The target is an Smr domain-containing protein from Oscillospiraceae, possibly just one domain of it. The site is one face of a helix, together with neighbouring loop and strand residues.

Target sequence: MREHSGILTVDLHGKNVYQARVTVDALLRRAGGGVYRIRLIHGHHGGTALRDFLRQEYAGHPKVRRLILSPDGGTTDLVLRAFC

The starting design, a 93-residue minibinder: QDLFDIFVSANPKSEDELLSTMMTIANNANASRRTKRRLRRKARRKVRRVRRKLRKAKKIGEEALANELFLVLKQYILEVEDEIEAEQEEQQQ

Modelled complex:
Amino acid sequence: MREHSGILTVDLHGKNVYQARVTVDALLRRAGGGVYRIRLIHGHHGGTALRDFLRQEYAGHPKVRRLILSPDGGTTDLVLRAFC
Amino acid sequence: QDLFDIFVSANPKSEDELLSTMMTIANNANASRRTKRRLRRKARRKVRRVRRKLRKAKKIGEEALANELFLVLKQYILEVEDEIEAEQEEQQQ
């Protein structure tokens, strides 16, 4: 896990959907006022389950303004609202 | 931040592995020796309090057990961070 220039980058590789939810919920609670974006590395091997879950679960989250999927499909960014 | 990395990378598969990971978190806490001792006691107590739930999850399957163990670990790391912050505020008075 790495934080740089307001971007918190976390590798979700190897986690199932439940574990990913637990991790991302903790990141969202823990993210300080200097974090504007959470970058989630999940890959695309074995299908799209984690990508699709993240979109479904976090697009409407109170702290999340929008999601951005990388062009290669292996990374999803959560763009955070200012007061989270 | 090193503590959260321990949590994020963990995948405990048993009660013993969960406790071992919690002990690692407590031992790596940036806190006094007294506070680390308190955190280790909390880890043992937390595992004891969820033992029935872990046994139920184990009967469902290995994935269900791993999921419950990971949830308990998350709860613990958040408590550890709160304890560290509280100790630092007390030292400023």
């Amino acid at each position: 896990m790495r934080e740089h220039s307001g971007i918190l980058t976390v590798d979700l590789h190897g986690k199932n959907v439940y574990q990913a939810r637990v991790t991302v919920d903790a990141l969202l609670r823990r993210a300080g006022g200097g974090v504007y974006r959470i970058r989630l590395i999940h890959g695309h091997h074995g299908g799209t389950a984690l990508r699709d879950f993240l979109r479904q679960e976090y697009a409407g989250h109170p702290k999340v303004r929008r999601l951005i999927l990388s062009p290669d499909g292996g990374t999803t960014d959560l763009v955070l609202r200012a007061f989270c | 931040q090193d503590l959260f990395d321990i949590f994020v990378s963990a995948n405990p598969k048993s009660e013993d592995e969960l406790l071992s990971t919690m002990m690692t978190i407590a031992n790596n806490a940036n806190a006094s020796r007294r506070t680390k001792r308190r955190l280790r006691r909390k880890a043992r107590r937390k595992v004891r309090r969820v033992r029935r739930k872990l046994r139920k999850a184990k009967k469902i399957g290995e994935e269900a057990l791993a999921n419950e163990l990971f949830l308990v670990l998350k709860q613990y790391i958040l408590e550890v961070e709160d304890e560290i912050e509280a100790e630092q505020e007390e030292q400023q008075q």

All structures and outcomes here are computed rather than measured, and real binding may differ. Each candidate is made from and compared with the baseline, the best design so far. Mutations always refer to the binder.

Can N67Q+F70I be regarded as beneficial for engaging the target?

Prediction: No, it is strongly detrimental. In the baseline's fourth helix, Asn67 hydrogen-bonds to target Asn16 and rests against target Tyr18, while Phe70 covers target Gln19 and Val22. With a longer amide and no ring, the candidate cannot be placed reliably. Either mutation could be responsible.

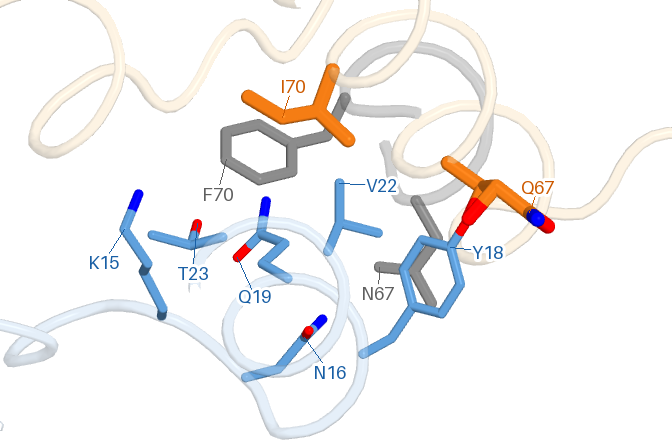
N67Q+F70I near target Asn16, Tyr18, Gln19 and Val22, with old side chains gray, new ones orange and target residues blue. In every panel, a dashed line is a polar contact in that particular model; the description keeps to bonds found in a majority of the models.

Would the N67H variant outcompete the baseline for the target?

Prediction: No, plausibly it would lose badly. No dependable binding arrangement emerges. Histidine can form hydrogen bonds, but its bulkier ring may not reproduce asparagine's fit with target Asn16 and Tyr18.

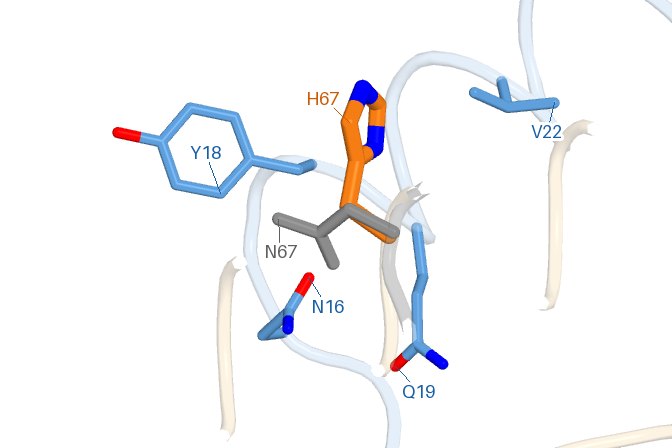
N67H near target Asn16 and Tyr18.

Is F70T likely to be harmful to binding?

Prediction: Yes, likely very harmful. The interface becomes uncertain. Small, polar threonine probably cannot cover target Gln19 and Val22 as the phenyl ring does.

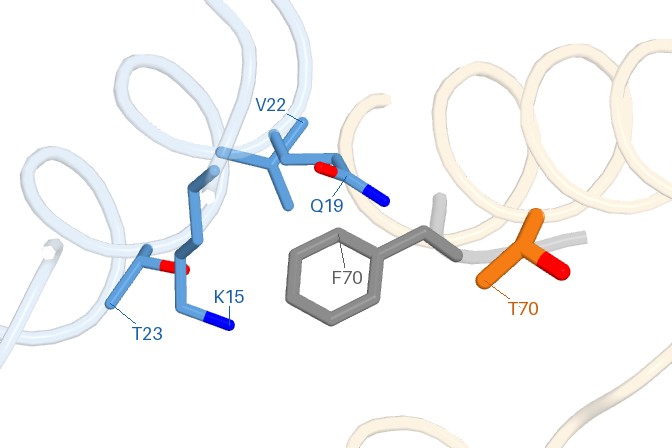
F70T near target Gln19 and Val22.

If we make F4R, do we lose affinity?

Prediction: Yes, expected affinity falls sharply. Phe4, in the binder's first helix, nestles among target Met1, Ala26, Leu27 and Arg30. Arginine brings positive charge to this largely hydrophobic patch, beside another arginine, which may explain why no convincing complex forms.

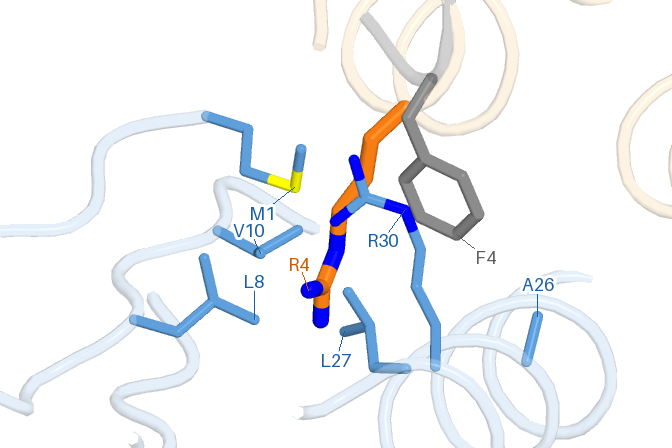
F4R laid onto the earlier design's pose, with target Met1, Ala26, Leu27 and Arg30.

Can F70Q be regarded as beneficial?

Prediction: No, it is highly detrimental. The binder has no well-defined position. Glutamine is longer than threonine, but its flexible, polar side chain seems a poor substitute for a flat ring against target Gln19 and Val22.

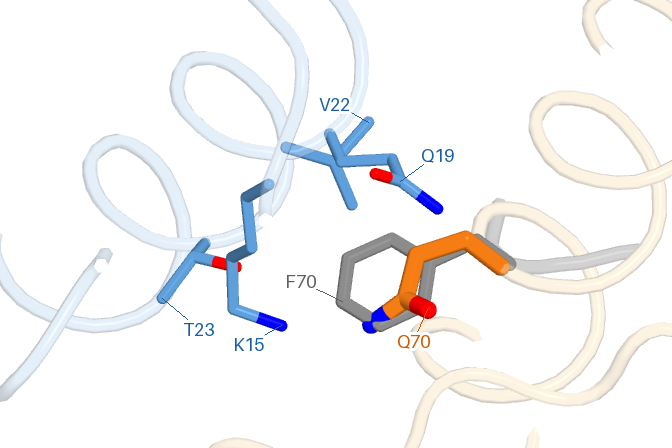
F70Q beside target Gln19 and Val22.

Would Q1Y+V8F outcompete the baseline?

Prediction: No, plausibly it would lose. Binder position 1 only grazes the target before and after. Phe8 keeps valine's backbone hydrogen bond to target Lys15 and spreads over target Met1, Thr23, Ala26 and Leu27, while binder Phe4 loses contact with Met1 and Leu27. The rings may compete for one patch, though V8F is not tested alone.

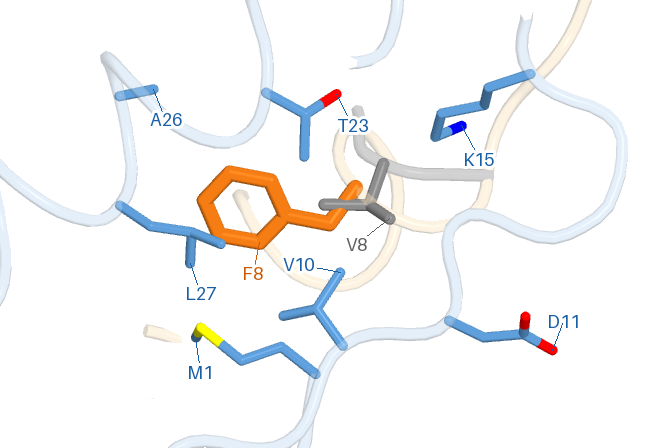
V8F with target Met1, Lys15, Thr23, Ala26 and Leu27.

Is F7Y likely to harm binding?

Prediction: Yes, likely severely. Binder Phe7 only brushes target Val22, Thr23 and Ala26, yet adding a hydroxyl leaves the complex unresolved. Such light contacts do not explain so large an effect.

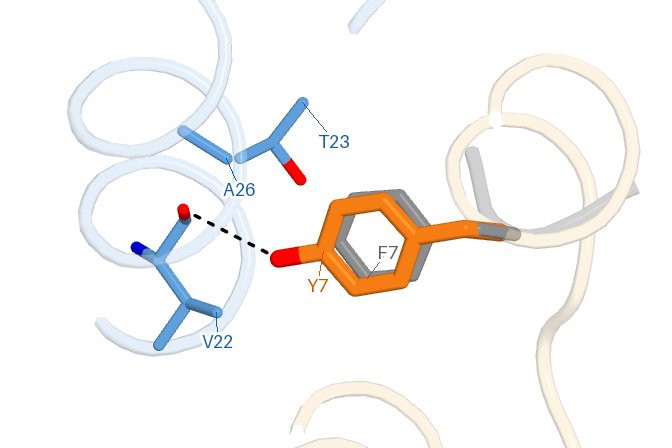
F7Y near target Val22, Thr23 and Ala26.

If we make F70V, do we lose affinity?

Prediction: Yes, modelled affinity drops steeply. Valine is hydrophobic but gives no reliable interface, suggesting that greasiness alone cannot replace the ring against target Gln19 and Val22.

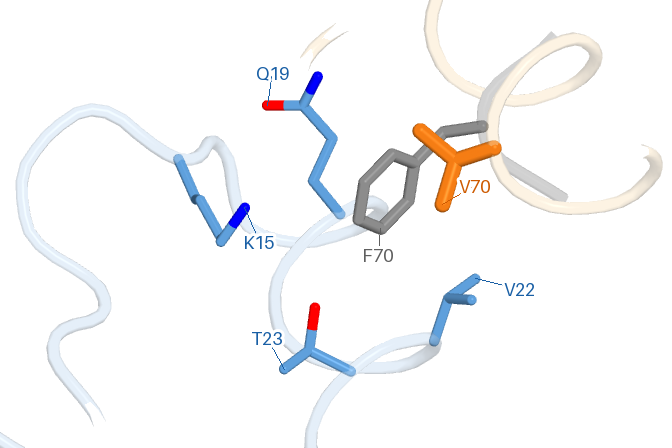
F70V with target Gln19 and Val22.

Can E68D+F70Y be regarded as beneficial?

Prediction: No, it is essentially inconsequential, and the baseline stays. Binder position 68 has no lasting target contact either way. Tyr70 keeps the ring against target Gln19 and Val22 and adds hydrogen bonds to target Lys15 and Thr23. Losses elsewhere may offset these: binder Asp5 gives up its bond to the target Met1 backbone, and binder Lys74 leaves target Ala26.

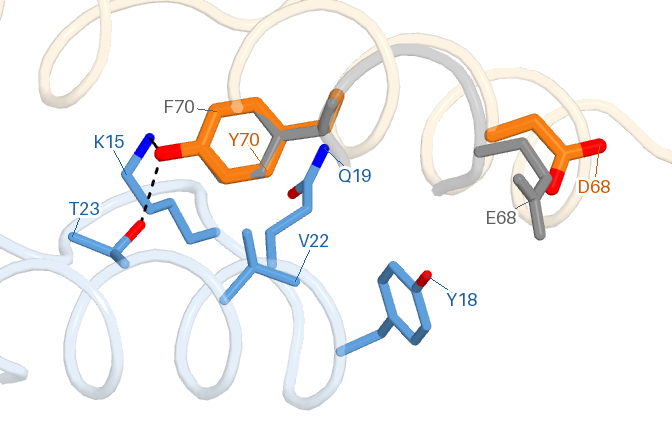
E68D+F70Y with target Lys15, Gln19, Val22 and Thr23.

Would D5V+N67K outcompete the baseline?

Prediction: No, plausibly it would fall far behind. Its placement is uncertain. Valine's side chain cannot make aspartate's hydrogen bond to target Met1, and lysine may be too long to pair with target Asn16. Their effects cannot be separated.

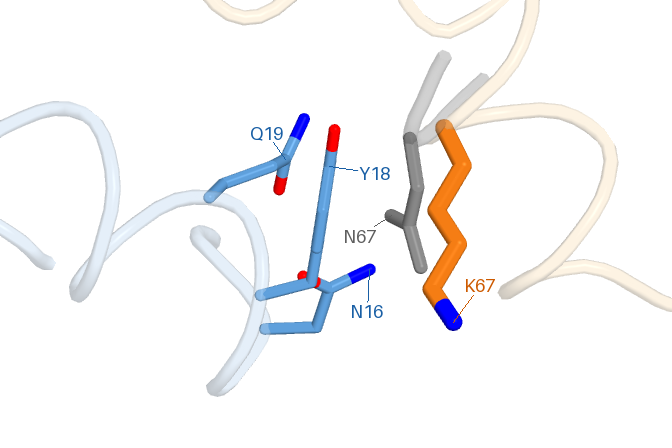
N67K near target Asn16, Tyr18 and Gln19.

Is N11Y+E63T likely to be harmful?

Prediction: Yes, likely very harmful. In the baseline, loop residue Asn11 hydrogen-bonds to target Gln19, and Glu63 in the fourth helix to target Asn16. The candidate finds no clear fit, perhaps because tyrosine is too bulky, threonine too short, or both.

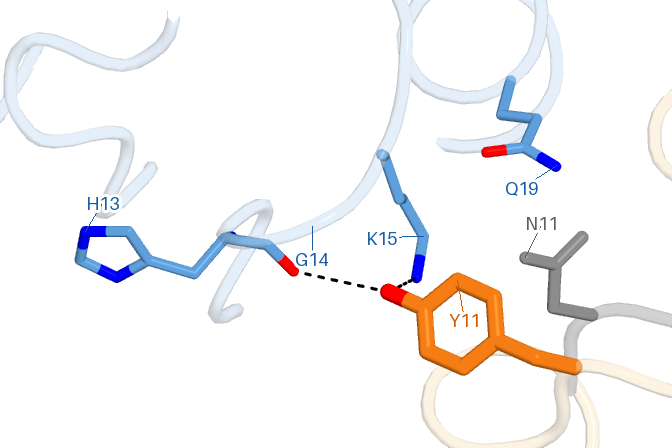
N11Y near target Gly14, Lys15 and Gln19.

If we make D5S+K42R, do we lose affinity?

Prediction: No, we gain predicted affinity, and this becomes the baseline. Binder Ser5 keeps the hydrogen bond to the target Met1 backbone, without aspartate's charge or its packing against that residue. Position 42, in the binder's third helix, makes no persistent target contact before or after. Serine is thus the likelier contributor, but neither mutation is isolated.

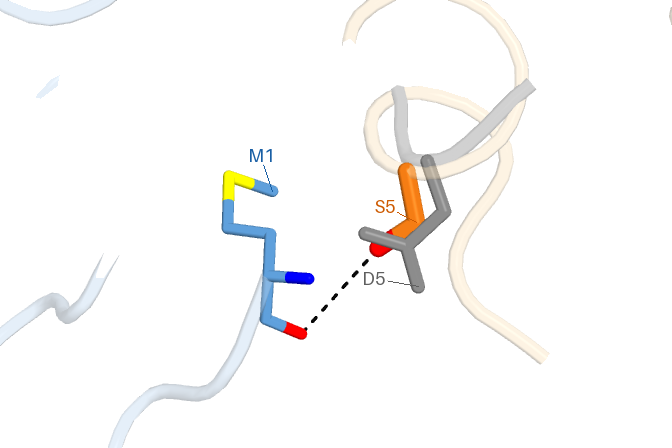
D5S beside target Met1.

Can E81R be regarded as beneficial?

Prediction: No, it is strongly detrimental. Glu81, in the binder's fourth helix, forms a salt bridge with target Arg30. Reversing the charge presumably turns attraction into repulsion, and no trustworthy complex results.

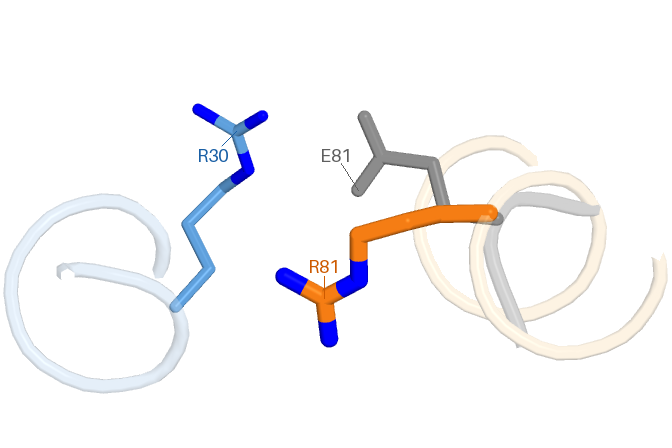
E81R laid onto the earlier design's pose, with target Arg30.

Would S5L outcompete the baseline?

Prediction: No, plausibly it would lose. Leucine leans against target Met1 but cannot hydrogen-bond to its backbone as serine does. A small polar group seems to suit this spot better than hydrophobic bulk.

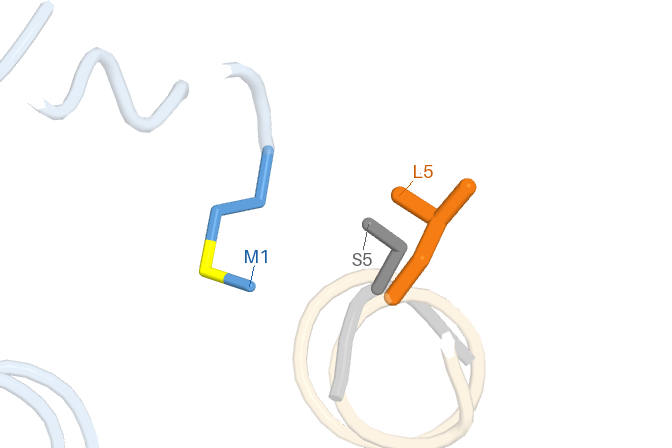
S5L beside target Met1.

Is F4V+K74R likely to be harmful?

Prediction: No, likely neutral, so the baseline stays. Binder Val4 still reaches target Met1 and Arg30, but not Ala26 or Leu27, and binder Ser5 loses its hydrogen bond. Binder Phe7 settles onto target Val22 and Ala26, possibly compensating. Like the lysine it replaces, Arg74 lies against those same residues, with its positive charge near target Arg29.

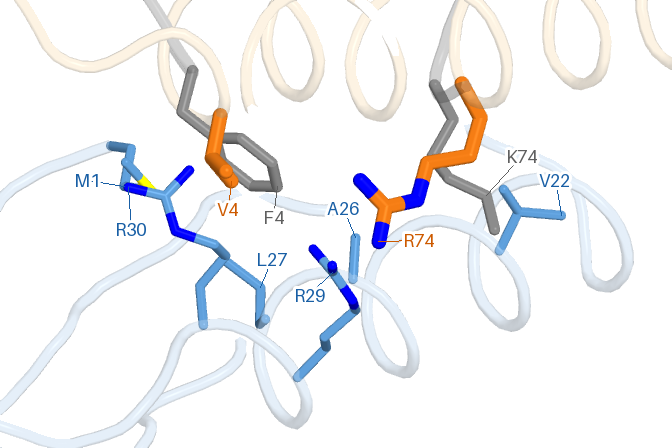
F4V+K74R with target Met1, Val22, Ala26, Arg29 and Arg30.

If we make N67V+F70L, do we lose affinity?

Prediction: Yes, computed affinity falls a long way. Binder Val67 still meets target Tyr18, and Leu70 still meets target Gln19 and Val22. However, target Asn16 loses its hydrogen bonds from binder positions 63 and 67, and target Met1 its bond from Ser5. Hydrophobic contact apparently cannot make up for the missing bonds, the missing ring, or both.

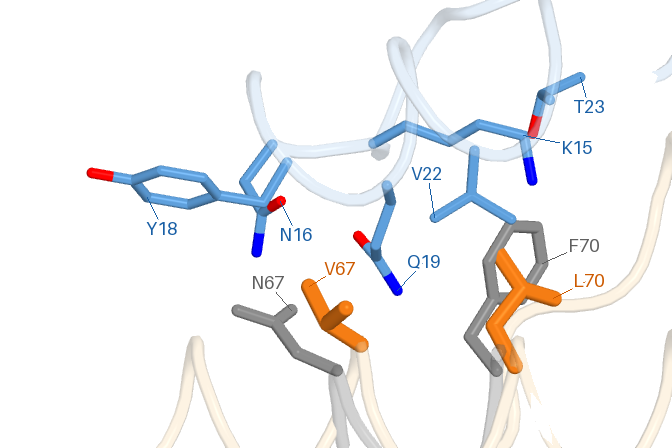
N67V+F70L with target Asn16, Tyr18, Gln19 and Val22.

Can F4W+E81D be regarded as beneficial?

Prediction: Yes, it is beneficial, and both mutations join the baseline. Binder Trp4 presents a larger ring to target Met1, Ala26, Leu27 and Arg30, the same partners as before. The shorter Asp81 loses the salt bridge and only skims target Arg30. Fuller coverage by tryptophan may outweigh that loss, though the pair is only tested together.

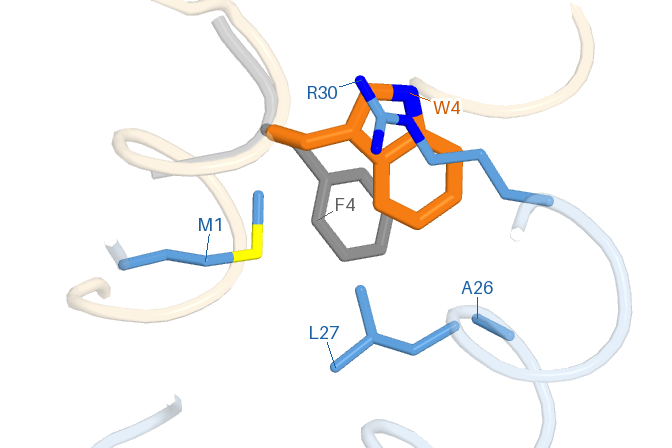
F4W among target Met1, Ala26, Leu27 and Arg30.

Would K74G outcompete the baseline?

Prediction: Yes, plausibly it would, and it is carried forward. Lysine lies across target Val22 and Ala26, whereas glycine hardly reaches Val22. Binder Phe7 and Leu78 now meet target Ala26, although binder Val8 and Ala10 lose contacts. Glycine usually weakens a helix, but here it may let hydrophobic neighbours close in. It also removes a positive charge that sits near target Arg29 in the starting design.

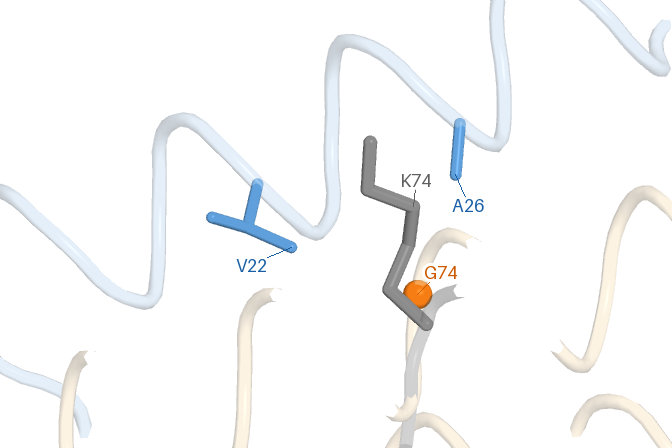
K74G near target Val22 and Ala26.

Is W4Q+F70Y likely to be harmful?

Prediction: Yes, likely harmful. Binder Gln4 retains only a glancing contact with target Leu27, vacating the patch that tryptophan covers. Binder Tyr70 again hydrogen-bonds to target Lys15 and Thr23. Since tyrosine is tolerated alongside E68D, losing the tryptophan is the more probable cause.

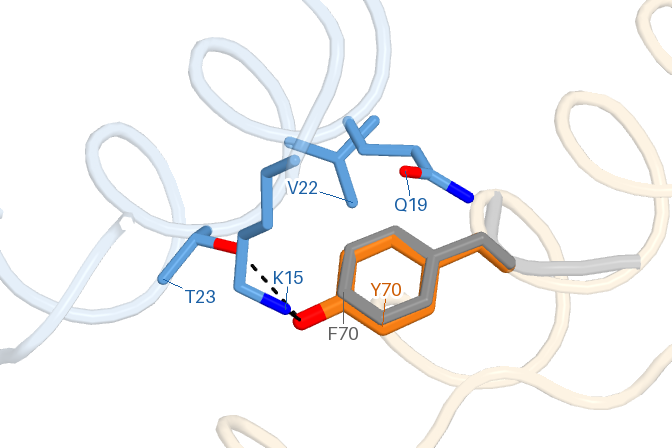
F70Y with target Lys15, Gln19, Val22 and Thr23.

The best design overall carries F4W+D5S+K42R+K74G+E81D. It is predicted to bind far better than the starting design, through a confidently modelled interface.

Final sequence: QDLWSIFVSANPKSEDELLSTMMTIANNANASRRTKRRLRRRARRKVRRVRRKLRKAKKIGEEALANELFLVLGQYILEVDDEIEAEQEEQQQ

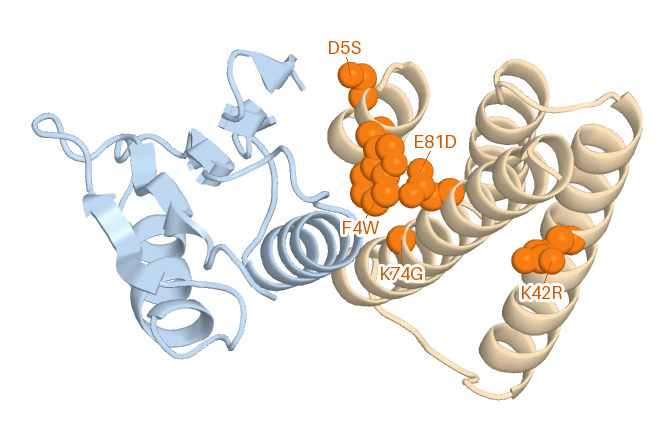
The whole final complex, with the target pale blue, the binder pale orange and side chains that differ from the start as orange spheres.

What does this target want from a binder?

The predictions favor an interface carried by the binder's first and fourth helices. Position 4 needs a hydrophobic side chain, tryptophan in the best design, against target Met1, Ala26, Leu27 and Arg30. Position 70 needs an aromatic ring, phenylalanine or tyrosine, over target Gln19 and Val22. Polar contacts frame these anchors: Asn67 and Glu63 bond to target Asn16, a small Ser5 to the target Met1 backbone, and the Val8 backbone to target Lys15. Glycine is favored at position 74, apparently leaving room for binder Phe7 and Leu78 at target Ala26.

The predictions argue against replacing Asn67, non-aromatic residues at 70, arginine or glutamine at 4, tyrosine at 7, and hydrophobic bulk at 5 or, less certainly, 8. At position 81, the salt bridge appears dispensable, but a positive charge facing target Arg30 is best avoided.